Researcher: The target is a NUDIX hydrolase from Pseudodonghicola: MSGKNGKPRKQYGALPFIQVGGKLRVVLITSRTHQNWIFPKGNRVPGRSGADSALQEAREEAGVIGRRWGRMKLRGIVDHPDGKIDLTLYPMRVERLRTSWPEAHQRRRVLVSVCEGEKLLTFKASRRMLRQWAAHFRNLPAEAGGGLSRSRSSQDSRARSGCR

The starting nanobody, numbered sequentially along its chain, is: QVQLVESGGGLVQAGGSLRLSCAASRSIPPLLSMGWYRQAPGKQRELVADIFDNGNTTYADSVKGRFTIARDNAKNTAYLQMNSLKPEDTAVYYCNALQMEDPIEPLWGQGTQVTVSS

In silico complex, binder last:
């Protein structure tokens, strides 16, 4: 019944990521109806937390198995054509990528750099949440499960056009 | 465990070309991606190029237009064609791969030296 009182519909999603060679990569999928590039998300599963619902959506929609990373969550309002969505994203460390999963035939899946992910993501709120996560992750110490390779000279995270 | 074997490095003059190869010892489970990273002395290892099982590629800005990555899935081999080489391309080049189905863990080759003389 989200949106009954004019309030955005609540949804819960995962921000699935892998760290390899000091680089952060994220998993994106296409939505079924409009083929927008999004993070896996859905309504809260009855009897589960928002975080557990997000992990379930990652498995079913994106073939991603993993664990919630820390306690951080990201939140934003997505201006979807079918109505506003109050989206919470939970960073999720990917442990396995499946070659077959429930919605594999309905959705495309890609694993991309943060910069390329910003270019692909359809909605401004999702792009902003990805940027917030990547900046946060880059500043963490390695023993906290964070840390990316860092150039001492340029941080191109705010470059207007992206992956150069 | 899958092993990655690189070849094709060496010494070349600026403006020249080299082709790196990286062969995976087996195809099961399927490889999600193959690619190259490079590391110059005193620098962090950086992505050069990668190619995913669906053909999608990524290139570092510094090599875009000069390097081309390709993948032969029948041979479990990736190739990096490096044209118009510059002294700043000098580095050890490491093949990298990601597996599907098993726990995600980056696989690394032993590295091959590329030296570009001016």
């Amino acid at each position: 019944m989200s949106g009954k009182n004019g309030k955005p519909r609540k949804q819960y999603g995962a921000l699935p990521f892998i760290q390899v060679g000091g680089k952060l990569r994220v998993v994106l999928i296409t939505s079924r109806t409009h083929q927008n590039w999004i993070f896996p998300k859905g309504n809260r599963v009855p009897g589960r937390s928002g975080a557990d619902s997000a992990l379930q959506e990652a498995r079913e929609e994106a073939g991603v198995i993993g664990r919630r990373w820390g306690r951080m969550k990201l939140r934003g309002i997505v201006d979807h054509p079918d109505g506003k969505i109050d989206l919470t994203l939970y960073p999720m460390r990917v442990e396995r990528l499946r070659t077959s999963w429930p919605e594999a035939h309905q959705r495309r899946r890609v694993l991309v750099s943060v910069c390329e992910g910003e270019k692909l993501l359809t909605f401004k709120a999702s792009r902003r949440m990805l940027r917030q996560w990547a900046a946060h992750f880059r500043n963490l110490p390695a023993e906290a499960g964070g840390g990316l390779s860092r150039s001492r000279s340029s941080q191109d995270s705010r470059a207007r056009s992206g992956c150069r | 465990q899958v092993q990655l074997v690189e070849s094709g490095g060496g010494l070349v003059q600026a403006g020249g070309s080299l082709r790196l190869s990286c062969a995976a010892s087996r195809s099961i489970p399927p490889l999600l991606s193959m690619g190259w990273y490079r590391q110059a002395p005193g620098k962090q290892r950086e992505l050069v190029a990668d190619i995913f099982d669906n053909g999608n590629t990524t290139y570092a800005d510094s090599v875009k237009g000069r390097f081309t990555i390709a993948r032969d899935n029948a041979k479990n081999t990736a190739y990096l064609q490096m044209n118009s080489l510059k002294p700043e391309d000098t580095a050890v080049y490491y093949c990298n791969a990601l597996q599907m189905e098993d726990p995600i863990e980056p696989l690394w080759g032993q590295g091959t030296q590329v030296t570009v003389s001016s």

Modeller: All structures and binding changes here are computed predictions, not measurements.

Researcher: The first round swaps P to G at position 103 and P to L at position 106, in the binder's CDR3. Does it bind less or more avidly?

Modeller: Far less avidly, by prediction. Binder P103 rests against target R96, while P106 has no steady partner. The variant finds no reliable placement, perhaps because losing both prolines loosens the loop.

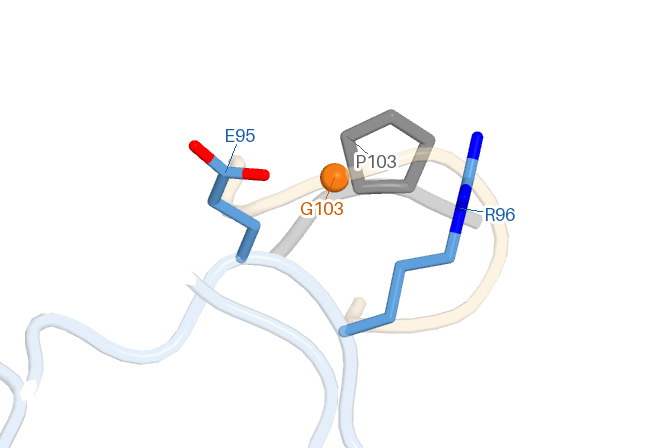
P to G at position 103 near target E95 and R96, with the old side chain gray, the new orange and target residues blue. Throughout, dashed lines are the polar contacts of just the one model drawn; the text goes by what most predictions agree on, which may be fewer bonds.

Researcher: What is the impact of M to S at position 100 with P to D at position 103?

Modeller: Most likely very negative. These CDR3 residues lie against target T99 and R96 respectively, and the variant cannot be placed confidently. Small polar replacements may sacrifice that packing.

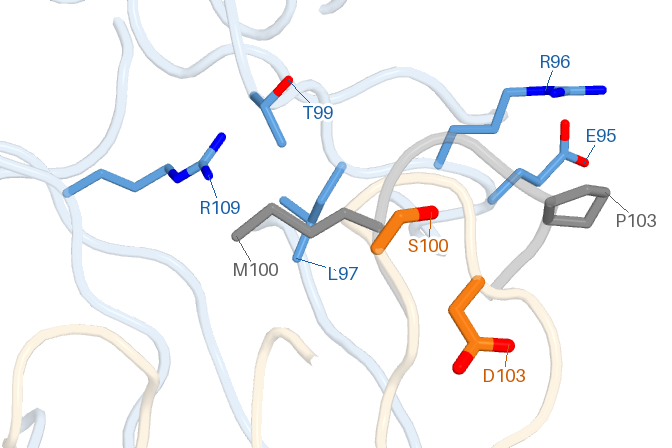
M to S at position 100 and P to D at position 103, overlaid on the parent's pose near target R96 and T99.

Researcher: Does L to P at position 32, with P to Y at position 106, tend to improve or spoil binding?

Modeller: It is predicted to spoil it badly. Binder L32, in CDR1, meets the hydrophobic target residues L97 and L111. Proline could remove that packing or distort the loop, but there is no dependable pose, and neither swap is isolated.

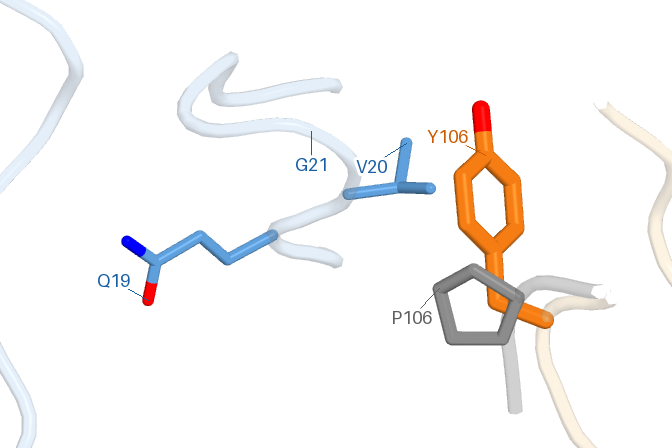
P to Y at position 106, overlaid on the parent's pose near target Q19, V20 and G21.

Researcher: Characterise the effect of F to Q at position 52 and N to S at position 54, in CDR2.

Modeller: Favourable: predicted binding improves, making this the parent for further swaps. Binder F52 leans on target R25 and L111, whereas Q52 hydrogen-bonds to the L111 backbone. S54 gives up a glancing contact with target V110. The pose shifts, bringing binder Y37 against target V20 and binder I104 against target V94. The new bond may help, though the swaps come together.

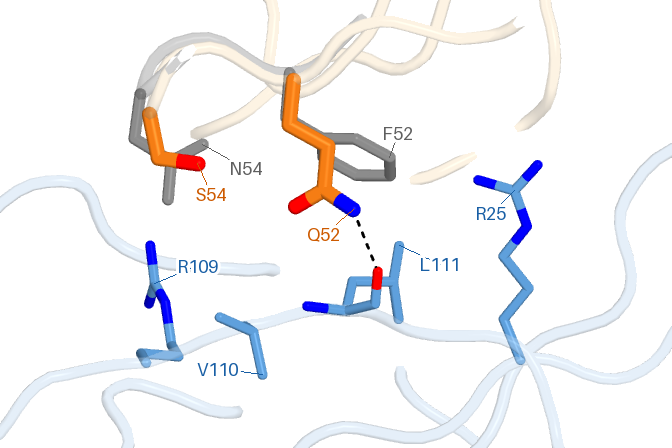
F to Q at position 52 and N to S at position 54, near target R25, V110 and L111.

Researcher: Compared with the parent, does Q to L at position 52 plus M to L at position 100 improve binding?

Modeller: No, predicted binding declines sharply. Leucine's side chain cannot make the bond to target L111, and its branching may fit target T99 less well than methionine does. No trustworthy pose emerges to check either idea.

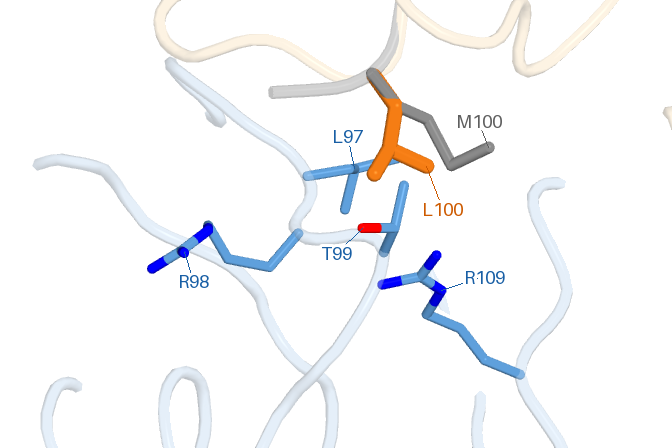
M to L at position 100, overlaid on the parent's pose near target L97 and T99.

Researcher: With I to V at position 104 and P to W at position 106, is binding less or more avid?

Modeller: Much less avid, as modelled, with no settled pose. In the parent, binder I104 nestles among target I18, V94, E95 and L97, pairing backbones with E95, and binder P106 now touches target V20. Valine may underfill its site, or tryptophan may crowd its own.

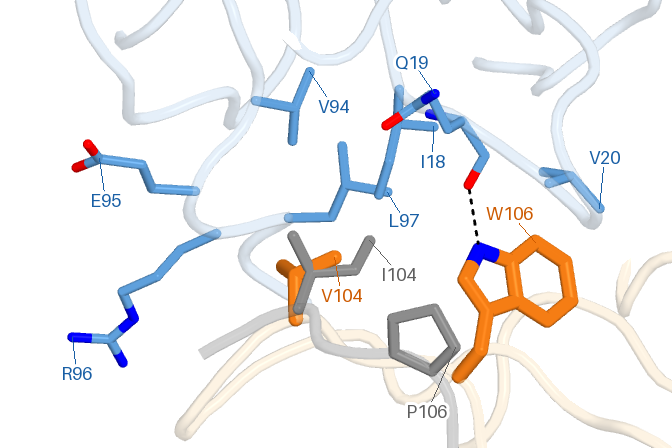
I to V at position 104 and P to W at position 106, near target I18, V20 and E95.

Researcher: How would you describe the impact of L to Q at position 98?

Modeller: Strongly negative, most likely. This CDR3 leucine covers target V20, and the glutamine variant has no convincing placement. As a lone swap, it suggests this contact needs a hydrophobic side chain.

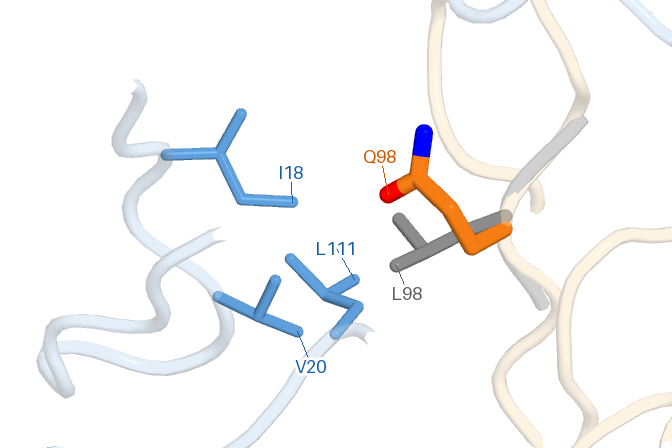
L to Q at position 98, overlaid on the parent's pose near target I18, V20 and L111.

Researcher: Does Q to L at position 52 alone improve or spoil binding?

Modeller: It spoils predicted binding severely. Leucine touches target L111 but loses the hydrogen bond. The pose shifts: binder L32 and I104 gain packing, but Y37 and P106 leave target V20, and binder E101 loses a bond to target R96. Glutamine seems to anchor this parent's arrangement.

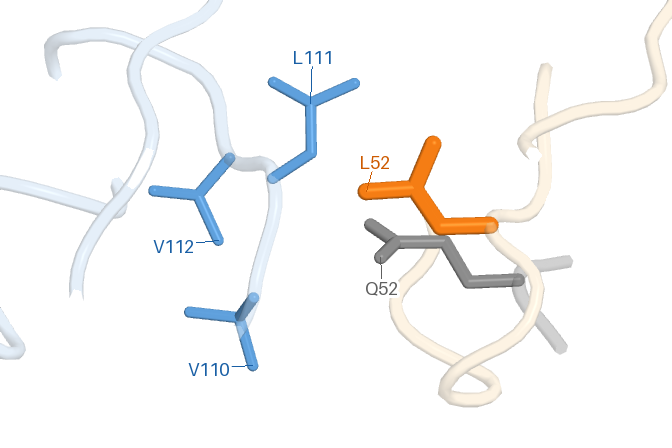
Q to L at position 52, near target V110, L111 and V112.

Researcher: Characterise L to Y at position 98 together with E to F at position 101.

Modeller: Very unfavourable: computed binding suffers, and the pose is uncertain. Binder E101 forms a salt bridge with target R98 and hydrogen bonds with T99, which a phenyl ring cannot supply. Tyrosine may also be too bulky against target V20.

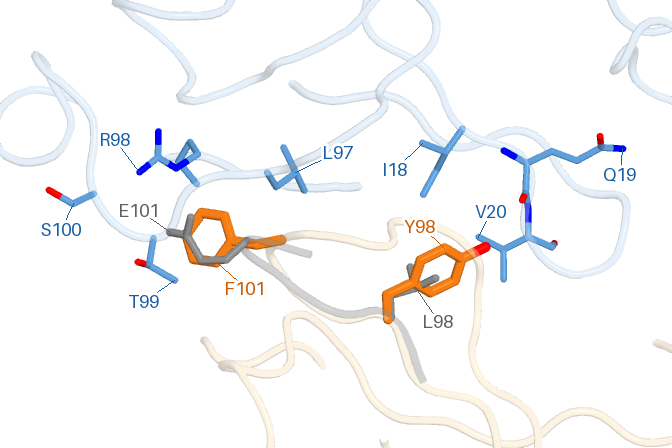
L to Y at position 98 and E to F at position 101, overlaid on the parent's pose near target V20, R98 and T99.

Researcher: Does P to Y at position 103 with I to M at position 104 improve on the parent?

Modeller: No, expected binding falls steeply. Binder P103 only grazes target E95 and R96, but its rigidity may help seat I104 against the target's strands. Without a credible pose, the cause stays open.

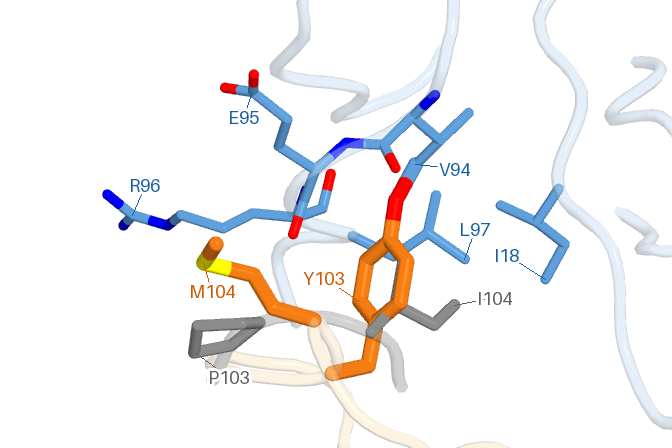
P to Y at position 103 and I to M at position 104, near target I18, E95 and R96.

Researcher: Is binding less or more avid with P to T at position 29 and I to Y at position 104?

Modeller: About equally avid in the prediction, so the parent stays. In CDR1, T29 loses a faint contact with target T99. Binder Y104 lies against target I18, Q19, V20 and R93 and hydrogen-bonds to the V94 backbone. The shifted pose trades a salt bridge between binder D50 and target R25 for one between binder D53 and target R109. Gains and losses may cancel.

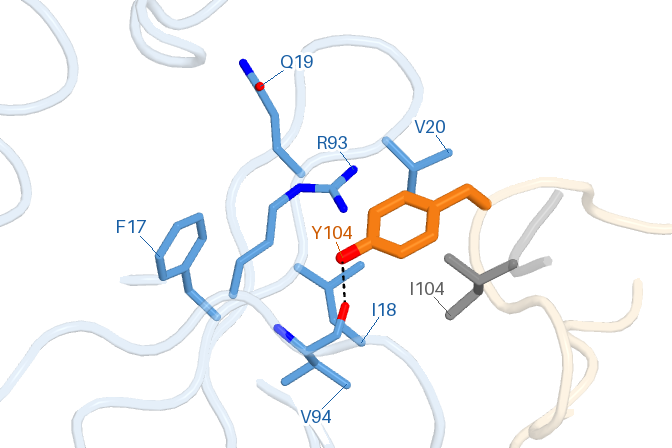
I to Y at position 104 near target I18, R93 and V94, with the old binder overlaid on the new pose.

Researcher: What impact do T to N at position 58 and I to N at position 104 have?

Modeller: Positive, most likely, and both are carried forward. In CDR2, previously unengaged position 58 now hydrogen-bonds to the backbone of target L111. Binder N104 touches target I18 and R93 and bonds to the Q19 and V94 backbones, suggesting an amide can substitute for hydrophobic packing. As the pose shifts, binder M100 takes over from E101 in pairing with the backbone of target L97, though binder D61 approaches the like-charged target E116.

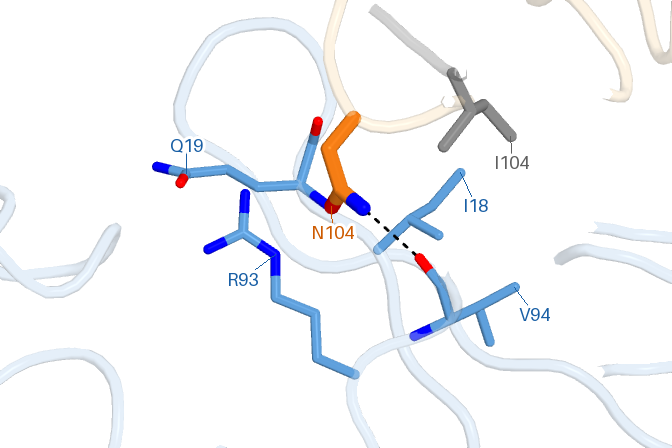
I to N at position 104 near target Q19, R93 and V94, with the old binder overlaid on the new pose.

Researcher: Characterise N to E at position 58 with N to D at position 104.

Modeller: Unfavourable: modelled binding suffers. In a different pose, binder E58 forms salt bridges with target R96 and R98, and binder D104 with target R108. Carboxylates cannot donate hydrogen bonds as amides do, which may explain why the earlier backbone contacts disappear.

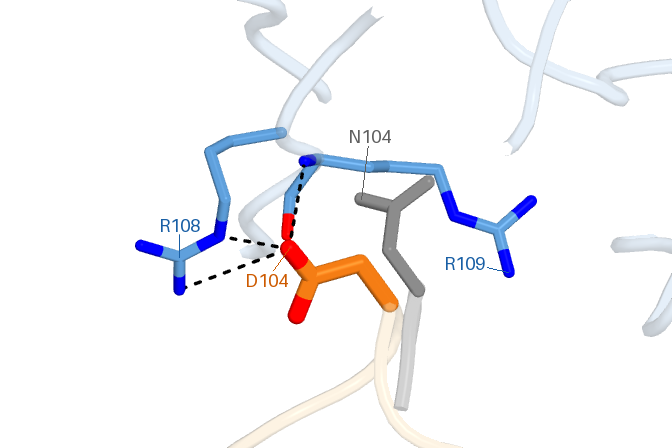
N to D at position 104 near target R108 and R109, with the old binder overlaid on the new pose.

Researcher: On the present parent, does Q to L at position 52 improve binding?

Modeller: Yes, predicted binding improves, and this becomes the parent. Binder Q52 contacts target V110 and bonds to L111, while L52, in a different pose, lies against target R25. The same swap hurt earlier, so binder N58, N104 or both presumably permit an arrangement that suits leucine.

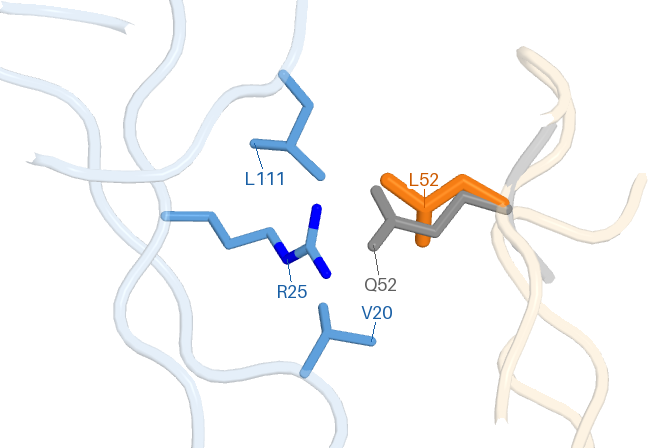
Q to L at position 52 near target V20, R25 and L111, with the old binder overlaid on the new pose.

Researcher: Do Y to S at position 59 and P to L at position 103 tend to improve or spoil binding?

Modeller: They are predicted to improve it, and both are kept. Position 59, in CDR2, has no steady contact either way. Binder P103 touches target I18 and E95; L103 also reaches target V94, R96 and L97 and pairs backbones with E95, much as binder I104 once did. Binder N104 switches a hydrogen bond from target V94 to R93. Leucine's reach is a plausible explanation, though it is not isolated.

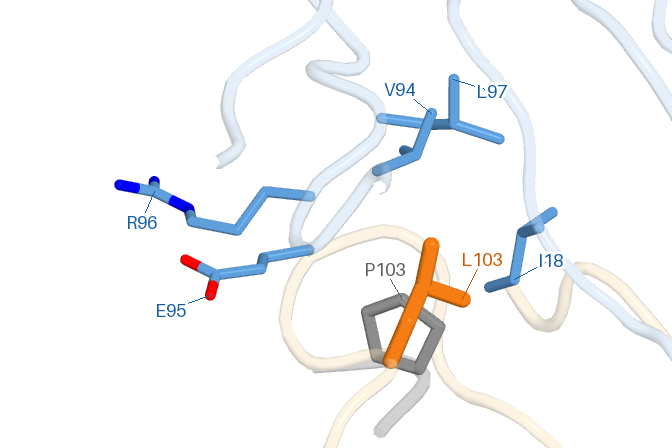
P to L at position 103, near target I18, V94, E95 and L97.

Researcher: Which design is best overall?

Modeller: That one, with a confident interface and far better predicted binding than the start. It carries L52, S54, N58, S59, L103 and N104: QVQLVESGGGLVQAGGSLRLSCAASRSIPPLLSMGWYRQAPGKQRELVADILDSGNTNSADSVKGRFTIARDNAKNTAYLQMNSLKPEDTAVYYCNALQMEDLNEPLWGQGTQVTVSS

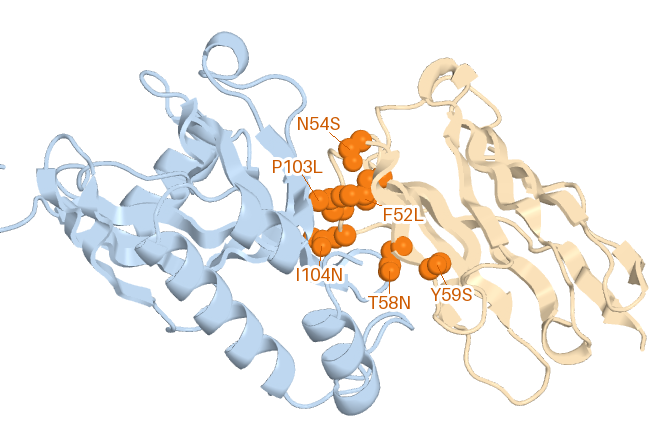
The final complex, with the target pale blue, the binder pale orange and side chains that differ from the start as orange spheres.

Researcher: What does this target want from a binder?

Modeller: The predictions favour leucines against its hydrophobic strand residues: binder L103 on target I18, V94 and L97, binder L98 on target V20, and binder L32 on target L97 and L111. The backbones of binder M100 and L103 pair with target L97 and E95. They also favour an acid at binder position 101, facing target R96 and R98, and a neutral amide at 104, bonding to target R93. Position 52 depends on context: glutamine beats leucine until binder N58 and N104 are present, when the order reverses.

They disfavour glutamine at binder position 98. With less certainty, since these swaps come in pairs, they also argue against proline at 32, aromatics at 98 and 101, acids at 58 and 104, and replacing M100 or P106.